# Reshaping a Minibinder Against an Aldolase

The starting design is a 75-residue helical minibinder, and its target is an aldolase, possibly a single domain of one, from the Terrabacteria group.

Target sequence: MPTTLDQIANEAGTFAILAMDQRGTLRKMLDKAGQPSADQDLSDFKVDVIGALSPFASGVLTDVEYGVGPVRAAAALDERAGLLISSERSPQPTWNGEQRTEYSSAERGPDFVAENGGVALKFLVRWRPDRPAGADEPDLAREALDAVRAVIADCRRAGMPSVIEPLVTLLPGDDPAQKHRLVIRSAELLAELGPDLLKLEWPGDAQGCAEVSKVCGAVPWALLSAGVAYEEFVQRVLTAMDAGATGYIAGRAFWGEAVNLTGDERRRFLRTTAVDRMAALNAAIEGHGRPWREVATA

Starting design: GLAERILALLRRNPASGLGVKTLLDRIDEAYEARKTASGERKERLDMRMDLYFDRIVDIVEDAAEKEGDDGFLDR

Co-folded model of the target and the binder:
């Protein structure tokens, strides 16, 4: 049965999506904090996060590798929250230290997502927009675009929303000051391919958010938190939504500090402080942003 | 009574109040859904309602502890 963005949106048609799909990144965070980081520890962490926060989410983004099975066994996912599943493998292949983009259509496409209870497919691209390619190197930017086109085509055929997450990388020699411009350019290039939703990095300020909304056109976008602190993320979400964003897809702003805790202390933090954070943010964004159906019909 | 004390506490702690309200709504939704559910789904809904009640208790105790009132629910 086809699904729509409504299954990961709240009644206002905006997104309050909890992200808990880190795999290698979560392992590294736990290692750096001096915590156990075996496969079971990753799954336990995801169960604790999703169990505490999914009642407050319009959707939950997680992975089949460590999340979906254990979360189901623990009854941790609230029925109101639609499940988004990360399609990309972790790690992706590399060329000369740079990440390539690989989409495994037969193994990780919409059928895989649906078989695992997902209502939307999320696909991550780590790329430099407009990356030049020399004669003796692969065209990494073209590979990224081709992979995203294939994802979108598969999702459209299956009647499942595609959610594309570009993370902009800088090349050696790039001026760091151009990062936000490249975020906007990334959104422009990917929106032209027609995904159902873009999960985007912070574009720098209110003007950058308005520019993202303009170049995205009829494609809604939601702000990701990366590693910024909760209080800063609140201000960024409000700014983005007032400039036309449709909400947020965030994780570490709510649960990031939990990697430094264990056992009952971790669960208490997630069940109190993290809950307070998500509840307060959801209240703060009421009446803000553009509902996804409004964006899609503009 | 206890209910009046909890409500006053949550008014002083608005994020906690929003959390409790949300969880009560999710309990109501699960209760309604279980009326037509069967098998494993019905069992999961029952377990989830119990879990959410426990989470409400956690939120109330945390809010009271922040005000220095350990043992709030024991009175």
């Amino acid at each position: 049965m086809p699904t729509t963005l409504d299954q990961i949106a709240n009644e206002a048609g905006t997104f309050a999506i909890l992200a808990m799909d880190q795999r290698g990144t979560l392992r590294k965070m736990l290692d750096k904090a001096g915590q156990p980081s075996a496969d079971q520890d990753l799954s336990d962490f995801k169960v604790d996060v999703i169990g505490a926060l999914s009642p407050f989410a319009s959707g939950v983004l997680t992975d089949v590798e460590y999340g979906v099975g254990p979360v189901r066994a623990a009854a941790a996912l609230d029925e109101r929250a639609g499940l988004l599943i990360s399609s990309e493998r972790s790690p992706q292949p590399t060329w000369n230290g740079e990440q390539r983009t690989e989409y495994s259509s037969a193994e990780r496409g919409p059928d895989f997502v649906a078989e695992n209870g997902g209502v939307a497919l999320k696909f991550l691209v780590r790329w430099r927009p407009d990356r030049p390619a020399g004669a003796d190197e692969p065209d990494l930017a073209r590979e990224a675009l081709d992979a995203v086109r294939a994802v979108i085509a598969d999702c459209r055929r299956a009647g499942m929303p595609s959610v594309i997450e570009p993370l902009v990388t800088l090349l050696p020699g790039d001026d760091p000051a151009q990062k936000h411009r490249l975020v906007i350019r990334s959104a422009e290039l990917l929106a032209e391919l027609g995904p159902d939703l873009l999960k985007l990095e912070w574009p720098g300020d209110a003007q950058g958010c308005a520019e993202v909304s303009k170049v995205c056109g009829a494609v809604p976008w939601a702000l990701l938190s990366a590693g910024v602190a909760y209080e800063e993320f609140v201000q960024r979400v409000l700014t983005a939504m007032d400039a036309g964003a449709t909400g947020y897809i965030a994780g570490r702003a709510f649960w990031g500090e939990a990697v430094n805790l264990t056992g009952d202390e971790r669960r208490r933090f997630l069940r109190t402080t993290a809950v307070d954070r998500m509840a307060a943010l959801n209240a703060a964004i009421e009446g803000h942003g553009r509902p996804w159906r409004e964006v899609a019909t503009a | 009574g206890l209910a009046e004390r909890i409500l006053a506490l949550l008014r002083r702690n608005p994020a906690s109040g929003l959390g409790v309200k949300t969880l009560l709504d999710r309990i109501d939704e699960a209760y309604e859904a279980r009326k037509t559910a069967s098998g494993e789904r019905k069992e999961r809904l029952d377990m989830r309602m119990d879990l959410y009640f426990d989470r409400i208790v956690d939120i109330v105790e945390d809010a009271a502890e922040k005000e220095g009132d350990d043992g709030f629910l024991d009175r």

The binder rests its second and third helices on the target. Its T22 and L23 lie against target F56, while its R26, R48 and Y52 gather around target P55 and the loop running from A75 to R80. Farther along, binder D62 and E65 pair with target R268, and binder R55 lies against target R271, a like charge.

All structures here are computed, and every verdict on binding is a prediction from a modelled interface, never a measurement. Each mutant is made from the working design, the best so far, and compared with it.

## 1. T22V and R48Q

Q: Are T22V and R48Q harmful or helpful to the complex?

A: Helpful, the prediction says. Binder V22 rests on target F56, as threonine does. Q48 keeps arginine's hydrogen bonds to the backbone of target A75 and L77 but no longer leans on D78, and binder R44 gains a salt bridge to target E79. Valine may suit the aromatic ring better, and glutamine may serve the loop with less bulk, but their effects are not separated. Both substitutions enter the working design.

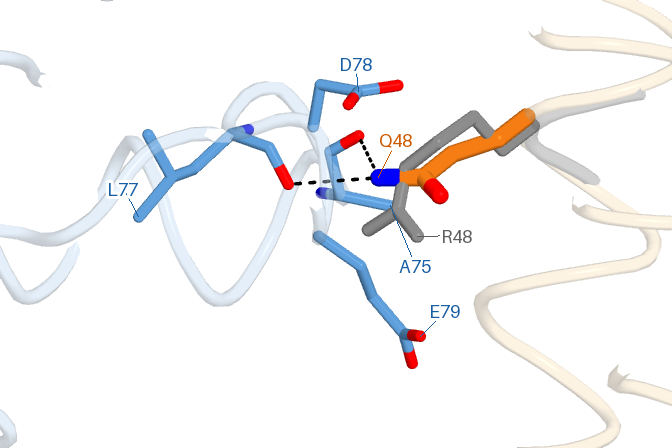
R48Q beside target A75, L77, D78 and E79, with the old side chain gray, the new one orange and target residues blue. Each close-up shows one of several predicted models, with close polar atoms joined by dashes; the description keeps to bonds found in a majority of the models.

## 2. L45K and Q48W

Q: In which direction do L45K and Q48W push binding?

A: Steeply downward, in the model. Binder K45 trades leucine's packing on target E79 for a salt bridge, but binder R41 loses its own bridge to E79. W48 only grazes the target loop, and the backbone hydrogen bonds vanish. The new charge pair seems poor compensation, and the working design stands.

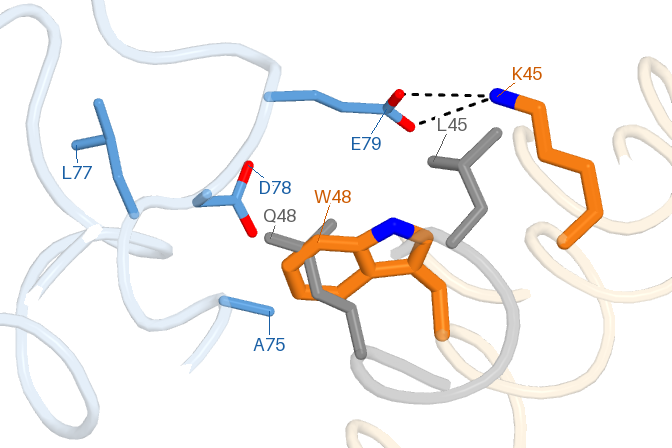
Q48W and L45K with target A75, L77, D78 and E79.

## 3. Q48Y and E65L

Q: Is the Q48Y, E65L mutant a weaker or stronger partner for the target?

A: Much weaker, it is predicted. Binder Y48 still hydrogen-bonds to the backbone of target L77 and now lies against E79, but it lets go of A75. L65 cannot replace glutamate's salt bridge to target R268 and finds no lasting contact. Either loss could matter, and neither substitution is kept.

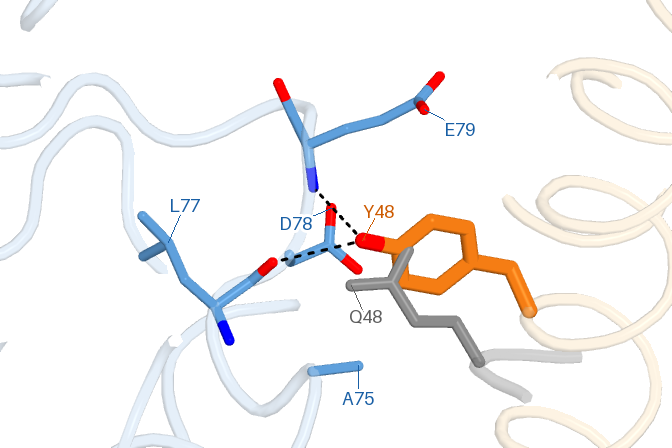
Q48Y with target A75, L77, D78 and E79.

## 4. L18I and V22T

Q: How would you characterise the effect of L18I and V22T?

A: Neutral: predicted binding is about the same. Binder I18 still sits on target A279, and T22 on F56. The salt bridge from binder D58 to target R271 lapses at no evident cost. Since threonine returns so easily, R48Q may explain more of the first mutant's gain, although L18I clouds the comparison. The working design is unchanged.

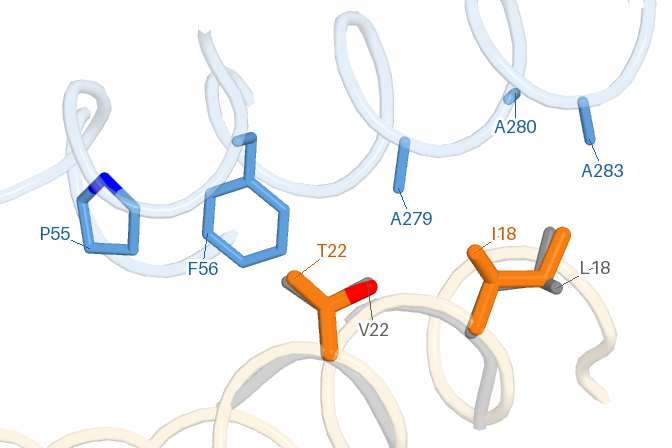
L18I and V22T with target P55, F56, A279, A280 and A283.

## 5. D58A and E65F

Q: Do D58A and E65F harm or help the complex?

A: They are predicted to harm it greatly. Binder A58 gives up the salt bridge to target R271 and merely brushes T272, while F65 abandons target R268. The D58 bridge looks dispensable in mutant 4, so the trouble may be losing both acids together, or putting a hydrophobic ring at 65. The pair is dropped.

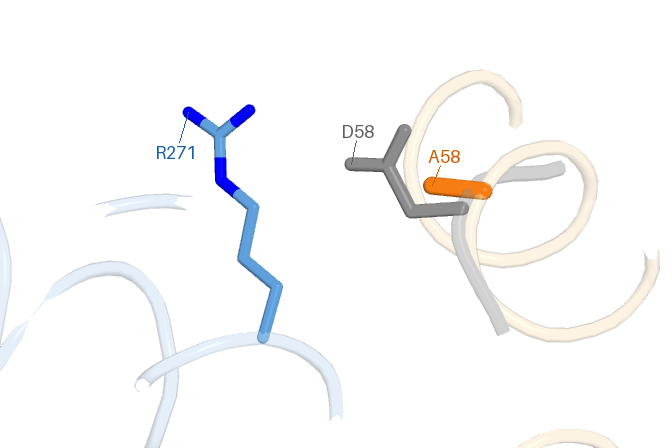
D58A beside target R271.

## 6. R41S and Y52E

Q: Which way do R41S and Y52E move binding?

A: Far downward, with no reliable bound arrangement predicted. In the working design, binder R41 pairs with target E79, while Y52 lies against target P55 and D78 and hydrogen-bonds to D78. Serine is short and uncharged, and glutamate would bring a negative charge toward D78. Both are plausible costs, though there are no new contacts to inspect. Neither goes forward.

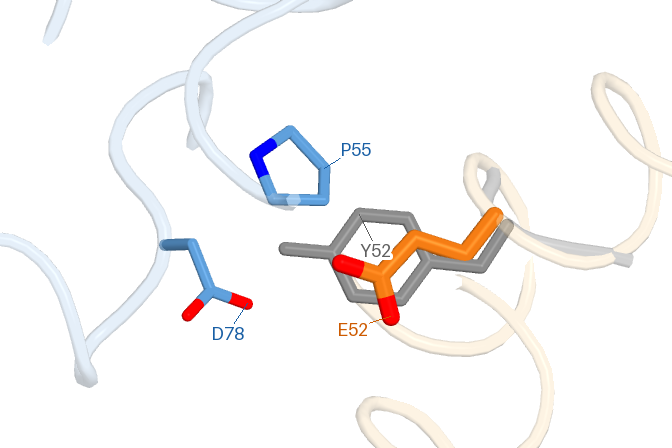
Y52E laid onto the working design's pose, with target P55 and D78.

## 7. L45I and Q48I

Q: Do L45I and Q48I make a weaker or stronger partner?

A: A much weaker one, the model suggests, and it cannot place the binder with confidence. Binder L45 normally rests on target E79, and isoleucine branches differently. At 48, isoleucine has no side-chain donor for the backbone of target A75 and L77, which is the likelier problem. The working design stays.

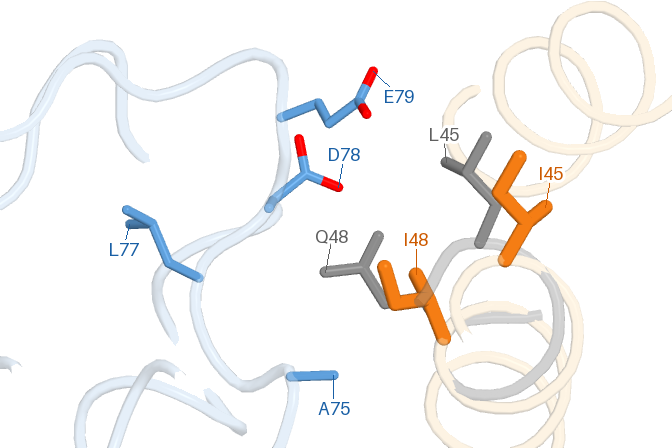
Q48I and L45I laid onto the working design's pose, with target A75, L77, D78 and E79.

## 8. E29I and Y52V

Q: What effect do E29I and Y52V have on binding?

A: A very unfavourable one: predicted binding suffers, and no dependable pose emerges. Isoleucine removes the charge that pairs binder E29 with target R80. Valine lacks both the ring that binder Y52 lays on target P55 and the hydroxyl it offers D78. Either could unsettle the interface, and both are left behind.

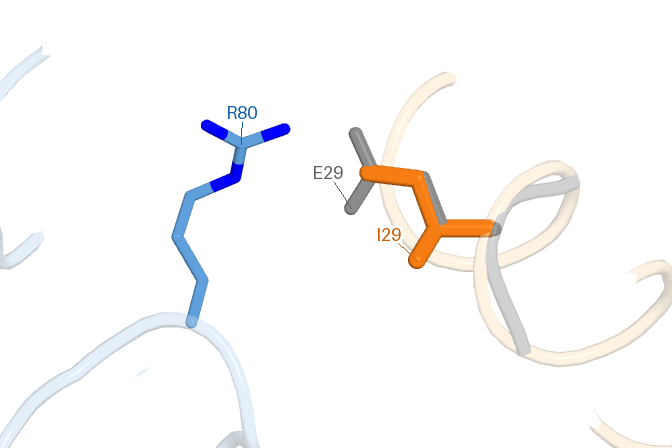
E29I laid onto the working design's pose, beside target R80.

## 9. L18I and E65Q

Q: Are L18I and E65Q harmful or helpful?

A: Neither; the prediction is roughly neutral. Binder I18 stays on target A279, while Q65 loses the salt bridge and hardly reaches target R268. That bridge appears optional, so the declines in mutants 3 and 5 may reflect hydrophobic residues at 65 or the accompanying substitutions. The working design carries on.

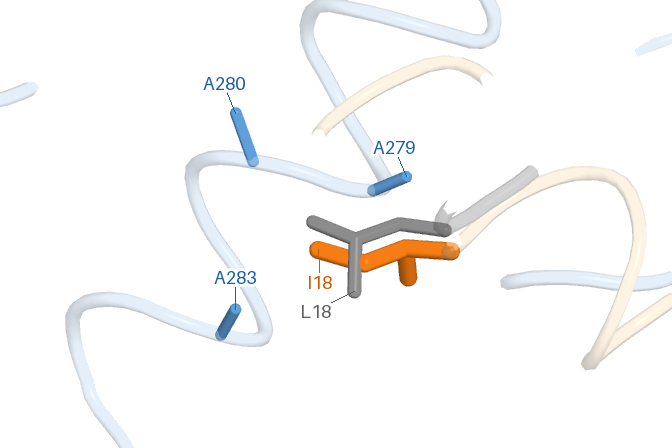
L18I with target A279, A280 and A283.

## 10. R26L and R55L

Q: In which direction do R26L and R55L push binding?

A: Sharply downward, as computed. Binder L26 touches target P55 and R80, but loses arginine's hydrogen bond to the P55 backbone and its salt bridge to D78. Binder L55 gives up a hydrogen bond to the backbone of target G51 and settles against A52 and R271. Both substitutions relieve a clash of positive charges, so the lost polar contacts, perhaps chiefly at 26, seem to outweigh that relief. Neither is kept.

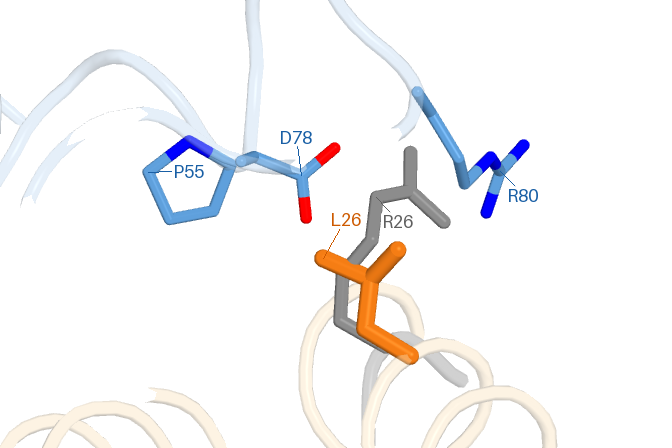
R26L with target P55, D78 and R80.

## 11. G19M and Y52S

Q: Is the G19M, Y52S mutant a weaker or stronger partner?

A: Far weaker, it appears, as the prediction finds no convincing pose. Binder G19 just skims target F56, V275 and A279, so methionine may lack room. Serine at 52 has a hydroxyl but little of tyrosine's reach toward target P55 and D78. Every replacement of Y52 coincides with an uncertain pose, though each comes with another substitution. This mutant is set aside.

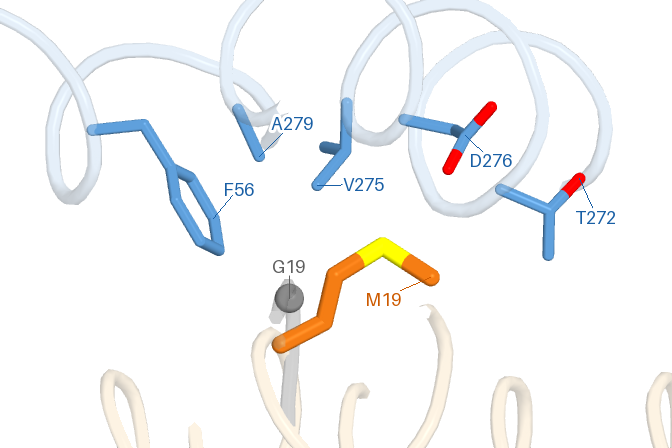
G19M with target F56, T272, V275, D276 and A279.

## 12. L18I and D62E

Q: How would you describe the effect of L18I and D62E?

A: Unfavourable: modelled binding declines. Binder E62 keeps the salt bridge to target R268 but no longer nestles against T272, and I18 slips almost off target A279. Because L18I is tolerated in mutants 4 and 9, the longer acid is the main suspect. The working design keeps L18 and D62.

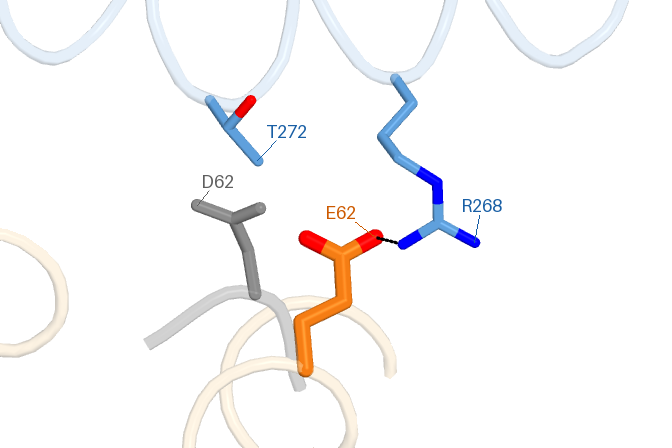
D62E with target R268 and T272.

## 13. L45A and D62N

Q: Do L45A and D62N harm or help the complex?

A: They harm it, by prediction. Binder A45 falls short of target E79. N62 stays against target T272 but exchanges the R268 salt bridge for a hydrogen bond. Binder Q48 also releases the backbone of target A75 and L77, hinting that L45 supports that grip. The pair is not adopted.

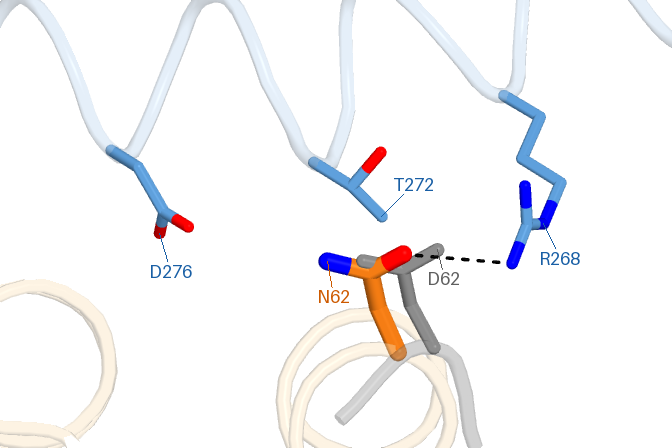
D62N with target R268, T272 and D276.

## 14. D28Y and R55I

Q: Which way do D28Y and R55I move binding?

A: Upward, in the model. Binder position 28 makes no lasting target contact as either residue. I55 gives up the hydrogen bond to the backbone of target G51 but stays against R271 without repelling it. Binder L51 now packs against target G51, and binder D58 against R271. Removing the like charge is a plausible cause, which would point to R26L as the liability in mutant 10, but an indirect effect of Y28 remains possible. Both substitutions join the working design.

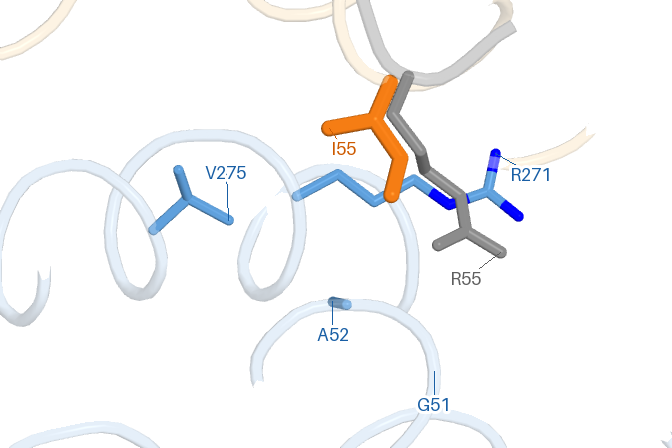
R55I with target G51, A52, R271 and V275.

## What this target wants

The best design carries T22V, D28Y, R48Q and R55I, and is predicted to bind far better than the start.

Final design: GLAERILALLRRNPASGLGVKVLLDRIYEAYEARKTASGERKERLDMQMDLYFDIIVDIVEDAAEKEGDDGFLDR

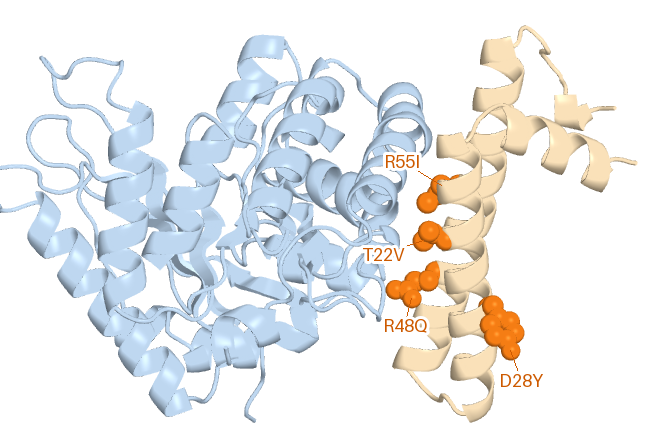
The whole final complex, with the target pale blue, the binder pale orange and side chains that differ from the start as orange spheres.

Around target P55 and the neighbouring loop, the predictions favour well-placed hydrogen-bond donors on the binder: arginine at 26, glutamine at 48 and tyrosine at 52. Binder E29 complements target R80, while R41, R44 and L45 attend to target E79.

Along the target's helices, they favour modest side chains at binder 18, 22 and 23 against target A279 and F56, with leucine or isoleucine serving at 18 and valine or threonine at 22. Near target R271 and R268, they favour an uncharged isoleucine at binder 55, the short acid aspartate at 62 and a polar residue at 65.

Since the substitutions come in pairs, the warnings are inferences. The predictions discourage replacing R26 or Y52, putting aromatic or aliphatic residues at 48, enlarging G19, lengthening or neutralising D62, and stripping the acids from 58 and 65 together.